The binder covered a stretch of β-sheet on a bacterial PII signal transducing protein, together with the long loop and short helical segment that extend from it. This surface mixes aliphatic and aromatic side chains with charged ones. The binder was a 64-residue miniprotein.

Target sequence: MTMKEIRAIVRPSRLERLRTELRAIPNFPGVTIFKAEGFTAPAAVDKRTVKDELTDFSDKLMVCVIVEESMVEPIRQAIVAACRTGQIGDGLVWTVDIGEMHRIRDGGAVS

Starting binder sequence: MPLPDLFYYVEGDTLVVILDFRRAVTRRELEEVQRALAEPLERAARARGARGFRFSEDFPPRIR

Modelled complex:
């Protein structure tokens, strides 16, 4: 059993939709959420100063889920479905490998 | 010079920054953007209680 971490940066307004989609997944293990931020470069402007862009940013949420590899695709699809608006700035979803993992409750390895 | 979308979050004492270019970029282009972003990102890190920033390796730009 291979464990993966799915990470996503999403719009805060989509959190409730995301919770609904994730609850529908059998055996969903839960999610950790913390603050992120971002801004999107305008598609039509090549000469805008980066300094001005970094002062006008929007709140985002970082969503982290640790699951077995077989669940990665269903969860990725749920995140995209819940969080997409079709507009620039919708965010990103990606997967990170996990090394050894242990449960804090008893120190036991997760295989 | 290409302009990326930026996403960032604090992890530990570091602001982790993702650069999302819409196309592959040359190493020279990437270095120019990273250099231009360095001072603003240091300020952004300090404003959020971080000691500094790093660019994420989890979602690296494509290099051509």
């Amino acid at each position: 059993m291979t464990m993966k971490e799915i990470r996503a940066i999403v719009r805060p307004s989509r959190l409730e939709r995301l919770r609904t989609e994730l609850r529908a997944i059998p055996n969903f293990p839960g999610v950790t959420i913390f603050k992120a931020e971002g801004f999107t470069a305008p598609a039509a402007v090549d000469k805008r100063t980066v300094k001005d862009e970094l002062t006008d940013f929007s709140d985002k949420l970082m969503v982290c889920v640790i699951v077995e590899e077989s669940m990665v695709e269903p969860i990725r699809q749920a995140i995209v479905a819940a969080c997409r608006t079709g507009q620039i700035g919708d965010g990103l979803v990606w997967t990170v490998d996990i090394g050894e993992m242990h449960r804090i409750r008893d120190g036991g390895a997760v295989s | 010079m290409p302009l990326p979308d930026l996403f960032y979050y604090v992890e530990g004492d570091t602001l982790v920054v993702i650069l999302d270019f819409r196309r592959a970029v040359t190493r020279r282009e990437l270095e120019e953007v990273q250099r231009a972003l360095a001072e603003p990102l240091e300020r952004a890190a300090r404003a959020r209680g971080a000691r500094g920033f790093r660019f994420s390796e989890d979602f690296p730009p494509r290099i051509r």

All structures and binding outcomes here were predictions from computer-built interfaces, and none was measured. Each mutant was made from the best design so far, called the baseline, and compared with it. The starting design served as the first baseline, although the modelling could not place it on the target with confidence.

R48W/F59M made predicted binding weaker. It replaced a charged residue in the binder's helix with a large aromatic one, and a loop phenylalanine with a flexible methionine. Neither the mutant nor the starting design had a reliable bound structure, so no contacts could account for the difference, and the pair was dropped.

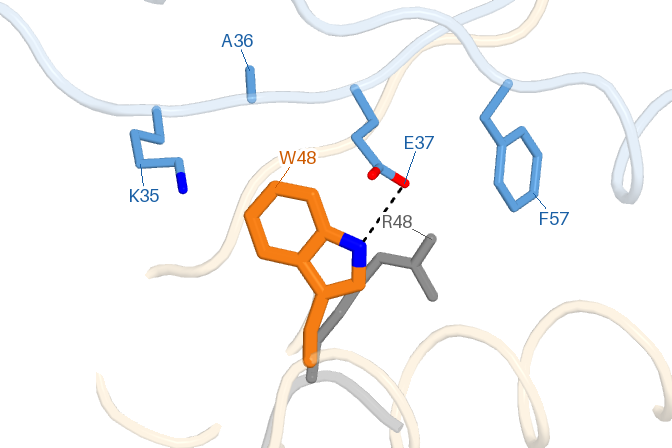
R48W is shown near target Lys35, Ala36, Glu37 and Phe57, with the old side chain in gray, the new one in orange and the target's residues in blue. Throughout, dashed lines are the polar contacts of just the one model drawn; some don't hold up in repeat predictions, and the text doesn't count them.

Predicted binding after Y8F was much stronger. Removing a hydroxyl from the binder's first strand gave a well-defined complex, in which Phe8 made a backbone hydrogen bond with target Glu37 and lay against Glu37 and Phe57. Binder Leu6 paired with the backbone of target Phe39, so the strand ran alongside the target's own. Tyrosine could have made the same backbone bond, which suggested that its polar tip was poorly accommodated near Phe57. Y8F became the baseline.

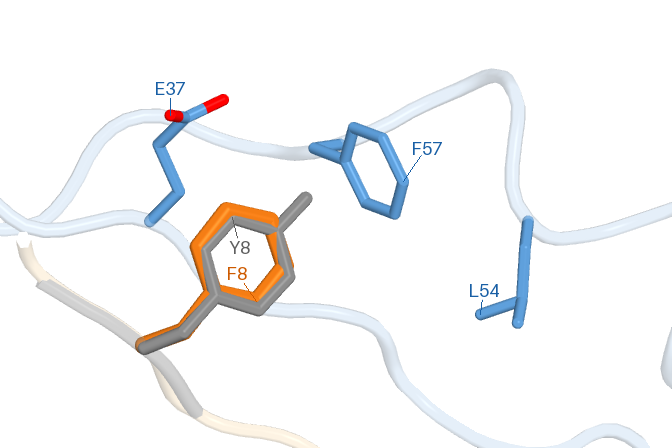
Y8F is shown with target Glu37, Leu54 and Phe57.

Y9K/E11P was computed to be strongly negative for binding. In the baseline, both of these first-strand residues engaged target Arg7: Tyr9 hydrogen-bonded to it while resting on target Ala36 and Met62, and Glu11 formed a salt bridge. The mutant could not be placed reliably. Lysine would bring a positive charge near the arginine, and proline would remove the acid and a backbone NH, so either could have been responsible. Neither was kept.

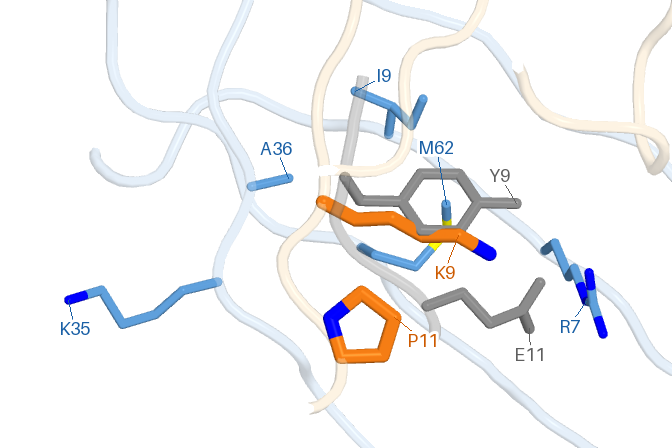
Y9K/E11P is shown with target Arg7, Ile9, Lys35, Ala36 and Met62.

Once D20N was made, the binder was expected to grip the target more loosely than the baseline did. This second-strand position touched target Leu92 as either the acid or the amide. Nearby, binder Ile18 lost contact with Leu92 and binder Asp58 with target Trp94, while binder Phe7 gained target Gly38 and Lys60, and binder Phe59 gained Trp94. The charge may have helped organize this region, but the mixed changes gave no clear cause. Asp20 stayed.

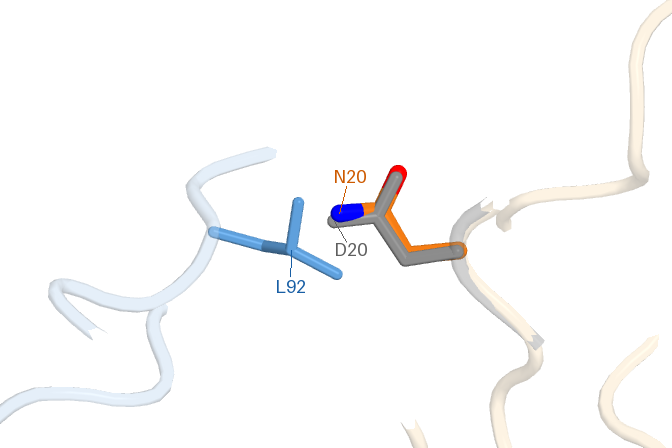
D20N is shown with target Leu92.

Compared with the baseline, the binder carrying L6M showed essentially no change in predicted affinity. Methionine preserved this first-strand residue's backbone bond to target Phe39 and its packing against Phe39 and Leu54, although binder Met1 no longer reached target Lys47. Either nonpolar side chain appeared to suit the site, and Leu6 was retained.

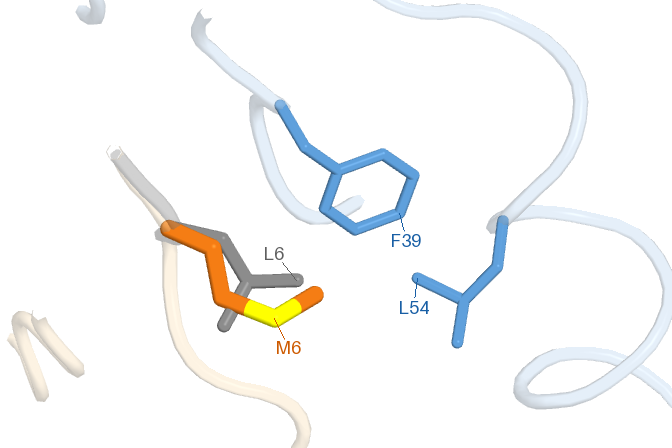
L6M is shown with target Phe39 and Leu54.

L3S/F8H made modelled binding far weaker. Leu3, in the binder's N-terminal loop, had rested on target Val45 and Val50, and Phe8 on target Glu37 and Phe57. With both made more polar, no trustworthy complex emerged. A cost from histidine would fit the earlier result with tyrosine, but the loss of leucine could also have contributed. The mutant was discarded.

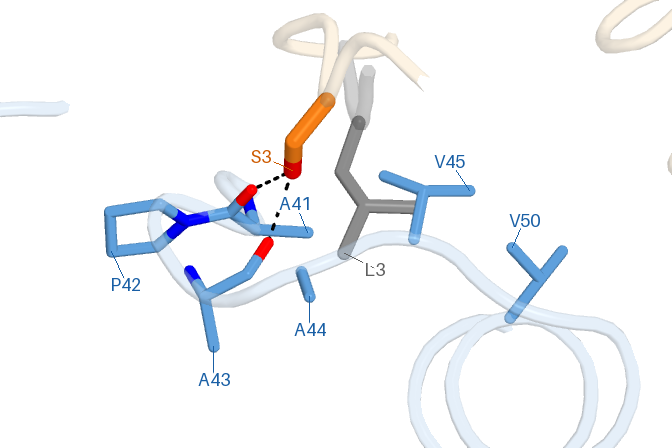
L3S is shown with target Ala41 through Val45 and Val50.

Computed binding after L3W/F59W was about the same. Binder Trp3 kept the contact with target Val50 and exchanged Val45 for Lys47. In the binder's C-terminal loop, Trp59 touched target Trp94 as well as the Leu92 that phenylalanine had reached. Both sites apparently had room for a larger ring, but the pair brought no net benefit and was not adopted.

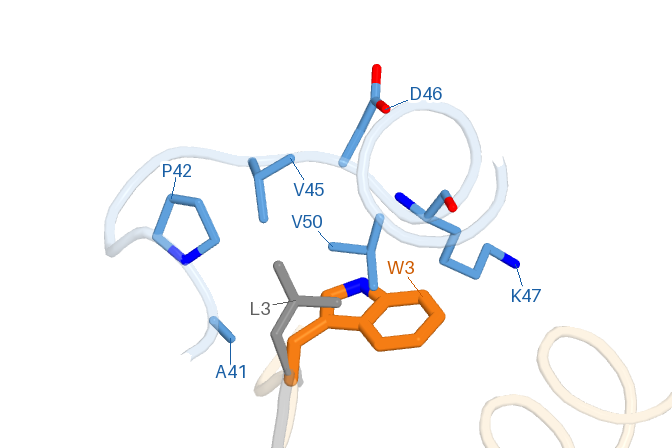
L3W is shown with target Ala41, Pro42, Val45, Asp46, Lys47 and Val50.

D5E was computed to be flat for binding. At the start of the binder's first strand, Asp5 had touched target Thr40 and hydrogen-bonded to the backbone of Ala41. The longer glutamate instead bonded to Thr40 and the backbone of Gly89, and lay against Thr40 and Ile88, while binder Leu3 lost target Val50. One set of polar partners seemed to substitute for another, and Asp5 remained.

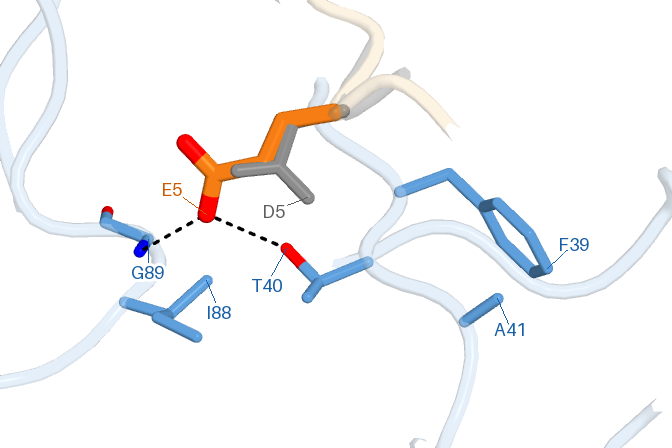
D5E is shown with target Phe39, Thr40, Ala41, Ile88 and Gly89.

With L3M in place, the binder was predicted to hold the target about as tightly as the baseline did. Methionine sat on the same target valines, Val45 and Val50, as leucine had. This loop contact seemed indifferent to the exact shape of a sizeable nonpolar side chain, and the baseline was unchanged.

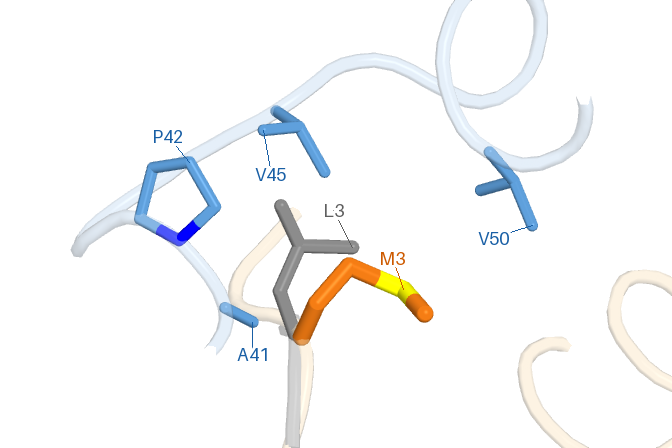
L3M is shown with target Ala41, Pro42, Val45 and Val50.

Relative to the baseline, the F7M binder showed no appreciable change in predicted affinity. Phe7, in the first strand, had covered target Ile9, Gly91 and Leu92. Methionine kept Ile9 and reached Lys60 in place of the others, and binder Arg48 lost its contact with target Phe57. A long nonpolar chain could apparently stand in for the ring here, but without an advantage it was not kept.

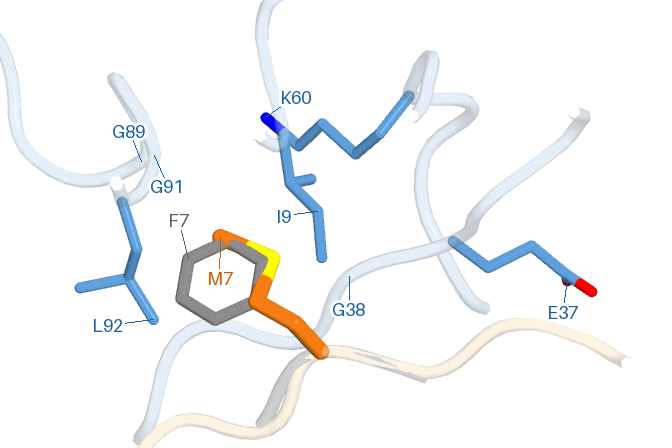
F7M is shown with target Ile9, Glu37, Gly38, Lys60, Gly89, Gly91 and Leu92.

F8L/R48E weakened predicted binding greatly. In the baseline, Arg48 reached from the binder's helix to form a salt bridge with target Glu37 and lie against Phe57, the same residues that Phe8 touched. The mutant had no dependable bound arrangement. Putting an acid opposite Glu37 was a plausible cause, although this mutant alone could not separate that from the smaller side chain at position 8. It was rejected.

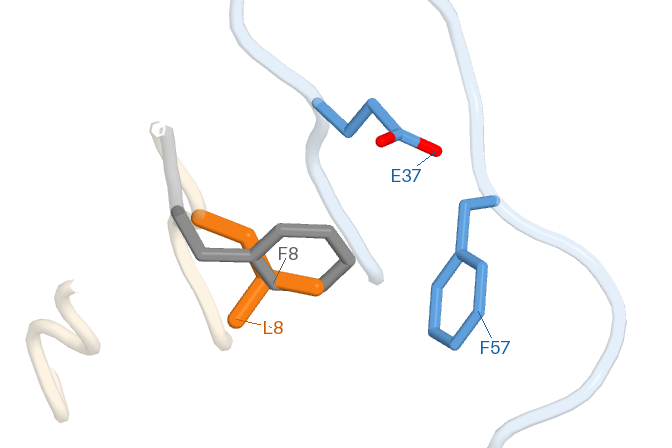
F8L is shown with target Glu37 and Phe57, the mutant laid onto the earlier design's pose.

Binding after L3A/F8Y was predicted to be much weaker. Alanine shortened the binder side chain that had reached target Val45 and Val50, and tyrosine restored the hydroxyl at the position next to target Phe57. As with the starting design, the complex could not be modelled with confidence. Tyr8 was therefore a sufficient explanation, leaving the effect of Ala3 unknown, and Leu3 and Phe8 stayed.

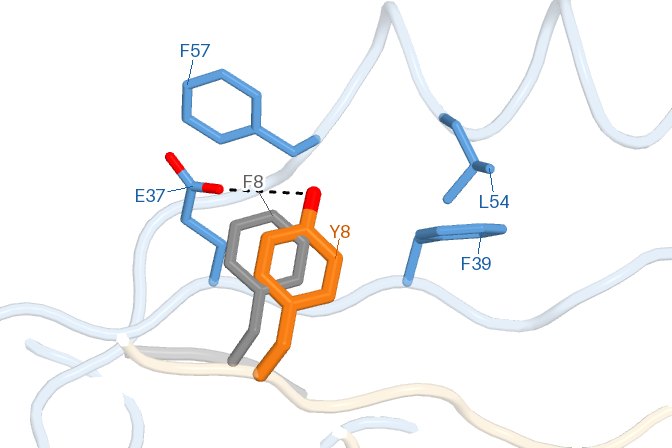
F8Y is shown with target Glu37, Phe39, Leu54 and Phe57.

F8L/T14E was computed to be positive for binding. Binder Leu8 kept the backbone bond to target Glu37 and the contact with Phe57, but no longer lay against Glu37 as the ring had. Position 14, in the binder's second strand, had no consistent contact with the target as either threonine or glutamate. The contacts did not explain the gain, and neither mutation could be credited alone. Still, leucine was evidently acceptable at position 8, which pointed toward R48E as the trouble in F8L/R48E. Both mutations were carried into the new baseline.

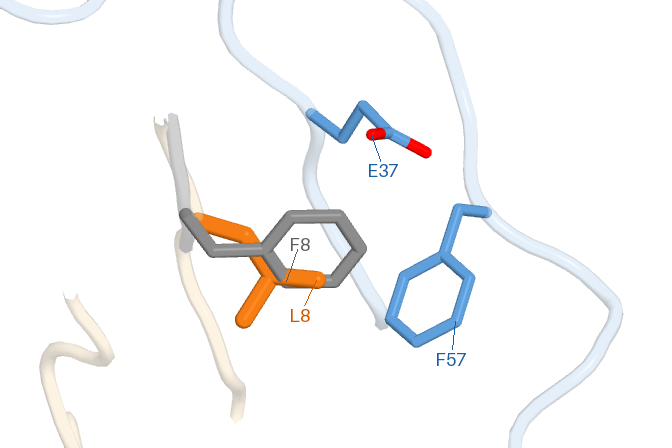
F8L is shown with target Glu37 and Phe57.

Once P40S was made, the binder was expected to grip about as firmly as the new baseline. In the binder's helix, serine kept proline's contact with target Leu54 and added a hydrogen bond to the backbone of Lys51, while binder Arg22 lost target Ile88. The extra bond brought no net gain, perhaps because it only replaced one to water. Pro40 was retained.

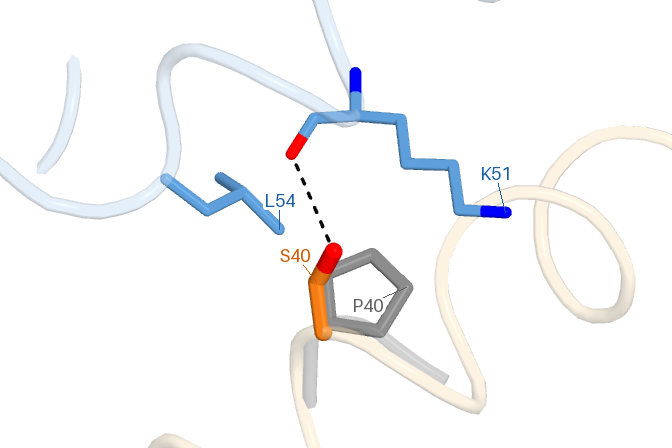
P40S is shown with target Lys51 and Leu54.

Against the baseline, the binder carrying F7A showed a loss of predicted affinity. Where phenylalanine had covered target Ile9, Gly91 and Leu92, alanine only grazed Ile9, Glu37, Gly38 and Leu92. A new contact between binder Asp5 and target Thr40 did not make up for it. Taken with the neutral F7M result, this suggested that position 7 needed nonpolar bulk, though not necessarily a ring. Phe7 stayed.

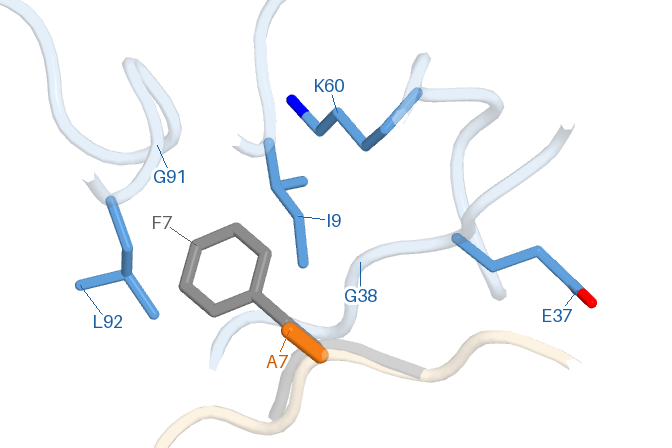
F7A is shown with target Ile9, Glu37, Gly38, Lys60, Gly91 and Leu92.

Y9F/R48A made computed binding much weaker. Binder Tyr9 had hydrogen-bonded to target Arg7 while lying on Phe34, Ala36 and Met62, and binder Arg48 had engaged target Glu37 and Phe57. The mutations removed both the hydroxyl and the salt-bridging group, and no convincing complex remained. These polar links probably helped to position the binder, but their separate contributions were unresolved. Both original residues were kept.

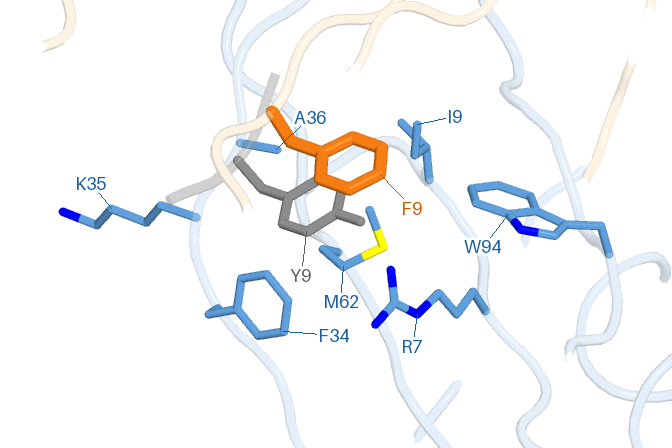
Y9F is shown with target Arg7, Ile9, Phe34, Lys35, Ala36, Met62 and Trp94.

Modelled binding after P4M/F7M was far weaker. Pro4, in the binder's N-terminal loop, had only brushed target Ala41, whereas Met4 packed against it and formed a backbone hydrogen bond. Met7, however, retained only target Ile9. Binder Leu3 shifted from target Val45 to Pro42, and binder Asp5 traded its bond to the Ala41 backbone for one to Thr40. Since F7M had been neutral alone, losing proline's rigidity may have unsettled this segment, although that earlier comparison used a different baseline. The pair was discarded.

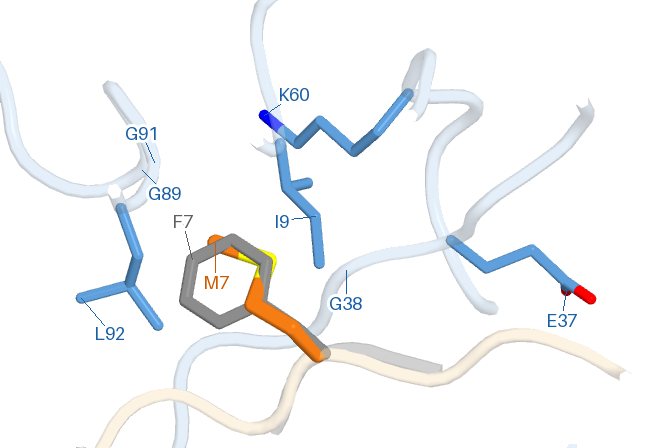
F7M is shown with target Ile9, Glu37, Gly38, Lys60, Gly89, Gly91 and Leu92.

I18T/R48E was computed to be strongly negative for binding. Ile18, in the binder's second strand, had rested on target Leu92 and Trp94, a nonpolar patch likely to suit the smaller, polar threonine less well. Glu48 again put a negative charge where arginine had paired with target Glu37. The mutant could not be placed with confidence and was dropped. Every replacement of Arg48 had fared badly, though always alongside another mutation.

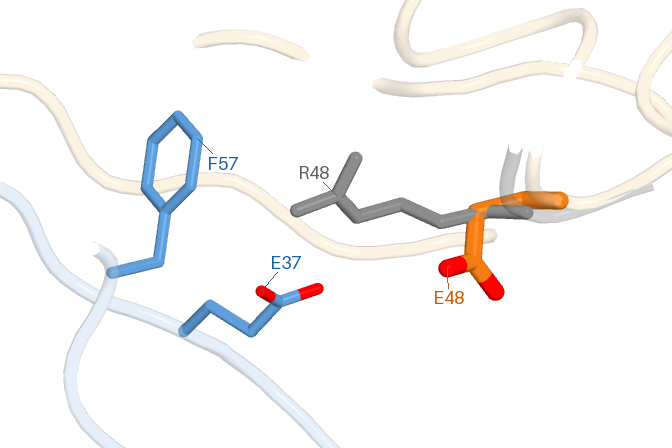
R48E is shown with target Glu37 and Phe57, the mutant laid onto the earlier design's pose.

The best design overall was the F8L/T14E mutant, which differed from the start by Y8L/T14E. It had a confidently modelled interface and was predicted to bind far better than the starting design.

Final binder sequence: MPLPDLFLYVEGDELVVILDFRRAVTRRELEEVQRALAEPLERAARARGARGFRFSEDFPPRIR

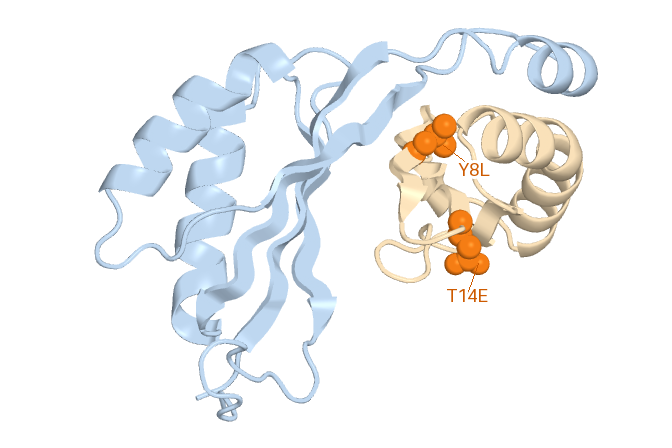
The final complex is shown with the target in pale blue, the binder in pale orange and the side chains that differ from the start as orange spheres.

For this target, the predictions favored a binder strand whose positions 6 and 8 paired with the backbone of target Phe39 and Glu37. Its side chains were best kept nonpolar at position 6 (leucine or methionine, against target Phe39 and Leu54), position 7 (phenylalanine or methionine, over Ile9) and position 8 (leucine or phenylalanine, against Phe57). Around the strand, binder Ile18 and Phe59 covered target Leu92 and Trp94, and binder Leu37, Pro40 and Leu41 met target Leu54. The favored polar links joined binder Tyr9 and Glu11 to target Arg7, and binder Arg48 to target Glu37, although the evidence for them came from paired mutations.

Binder positions 3, 5, 40 and 59 tolerated some substitutions without a predicted gain, even when new contacts formed. The predictions argued against tyrosine at position 8, alanine at position 7 and asparagine in place of Asp20. With less certainty, they also disfavored histidine at position 8, replacing Pro4, making Ile18 polar, removing the partners of target Arg7, and giving up Arg48, especially for an acid facing target Glu37.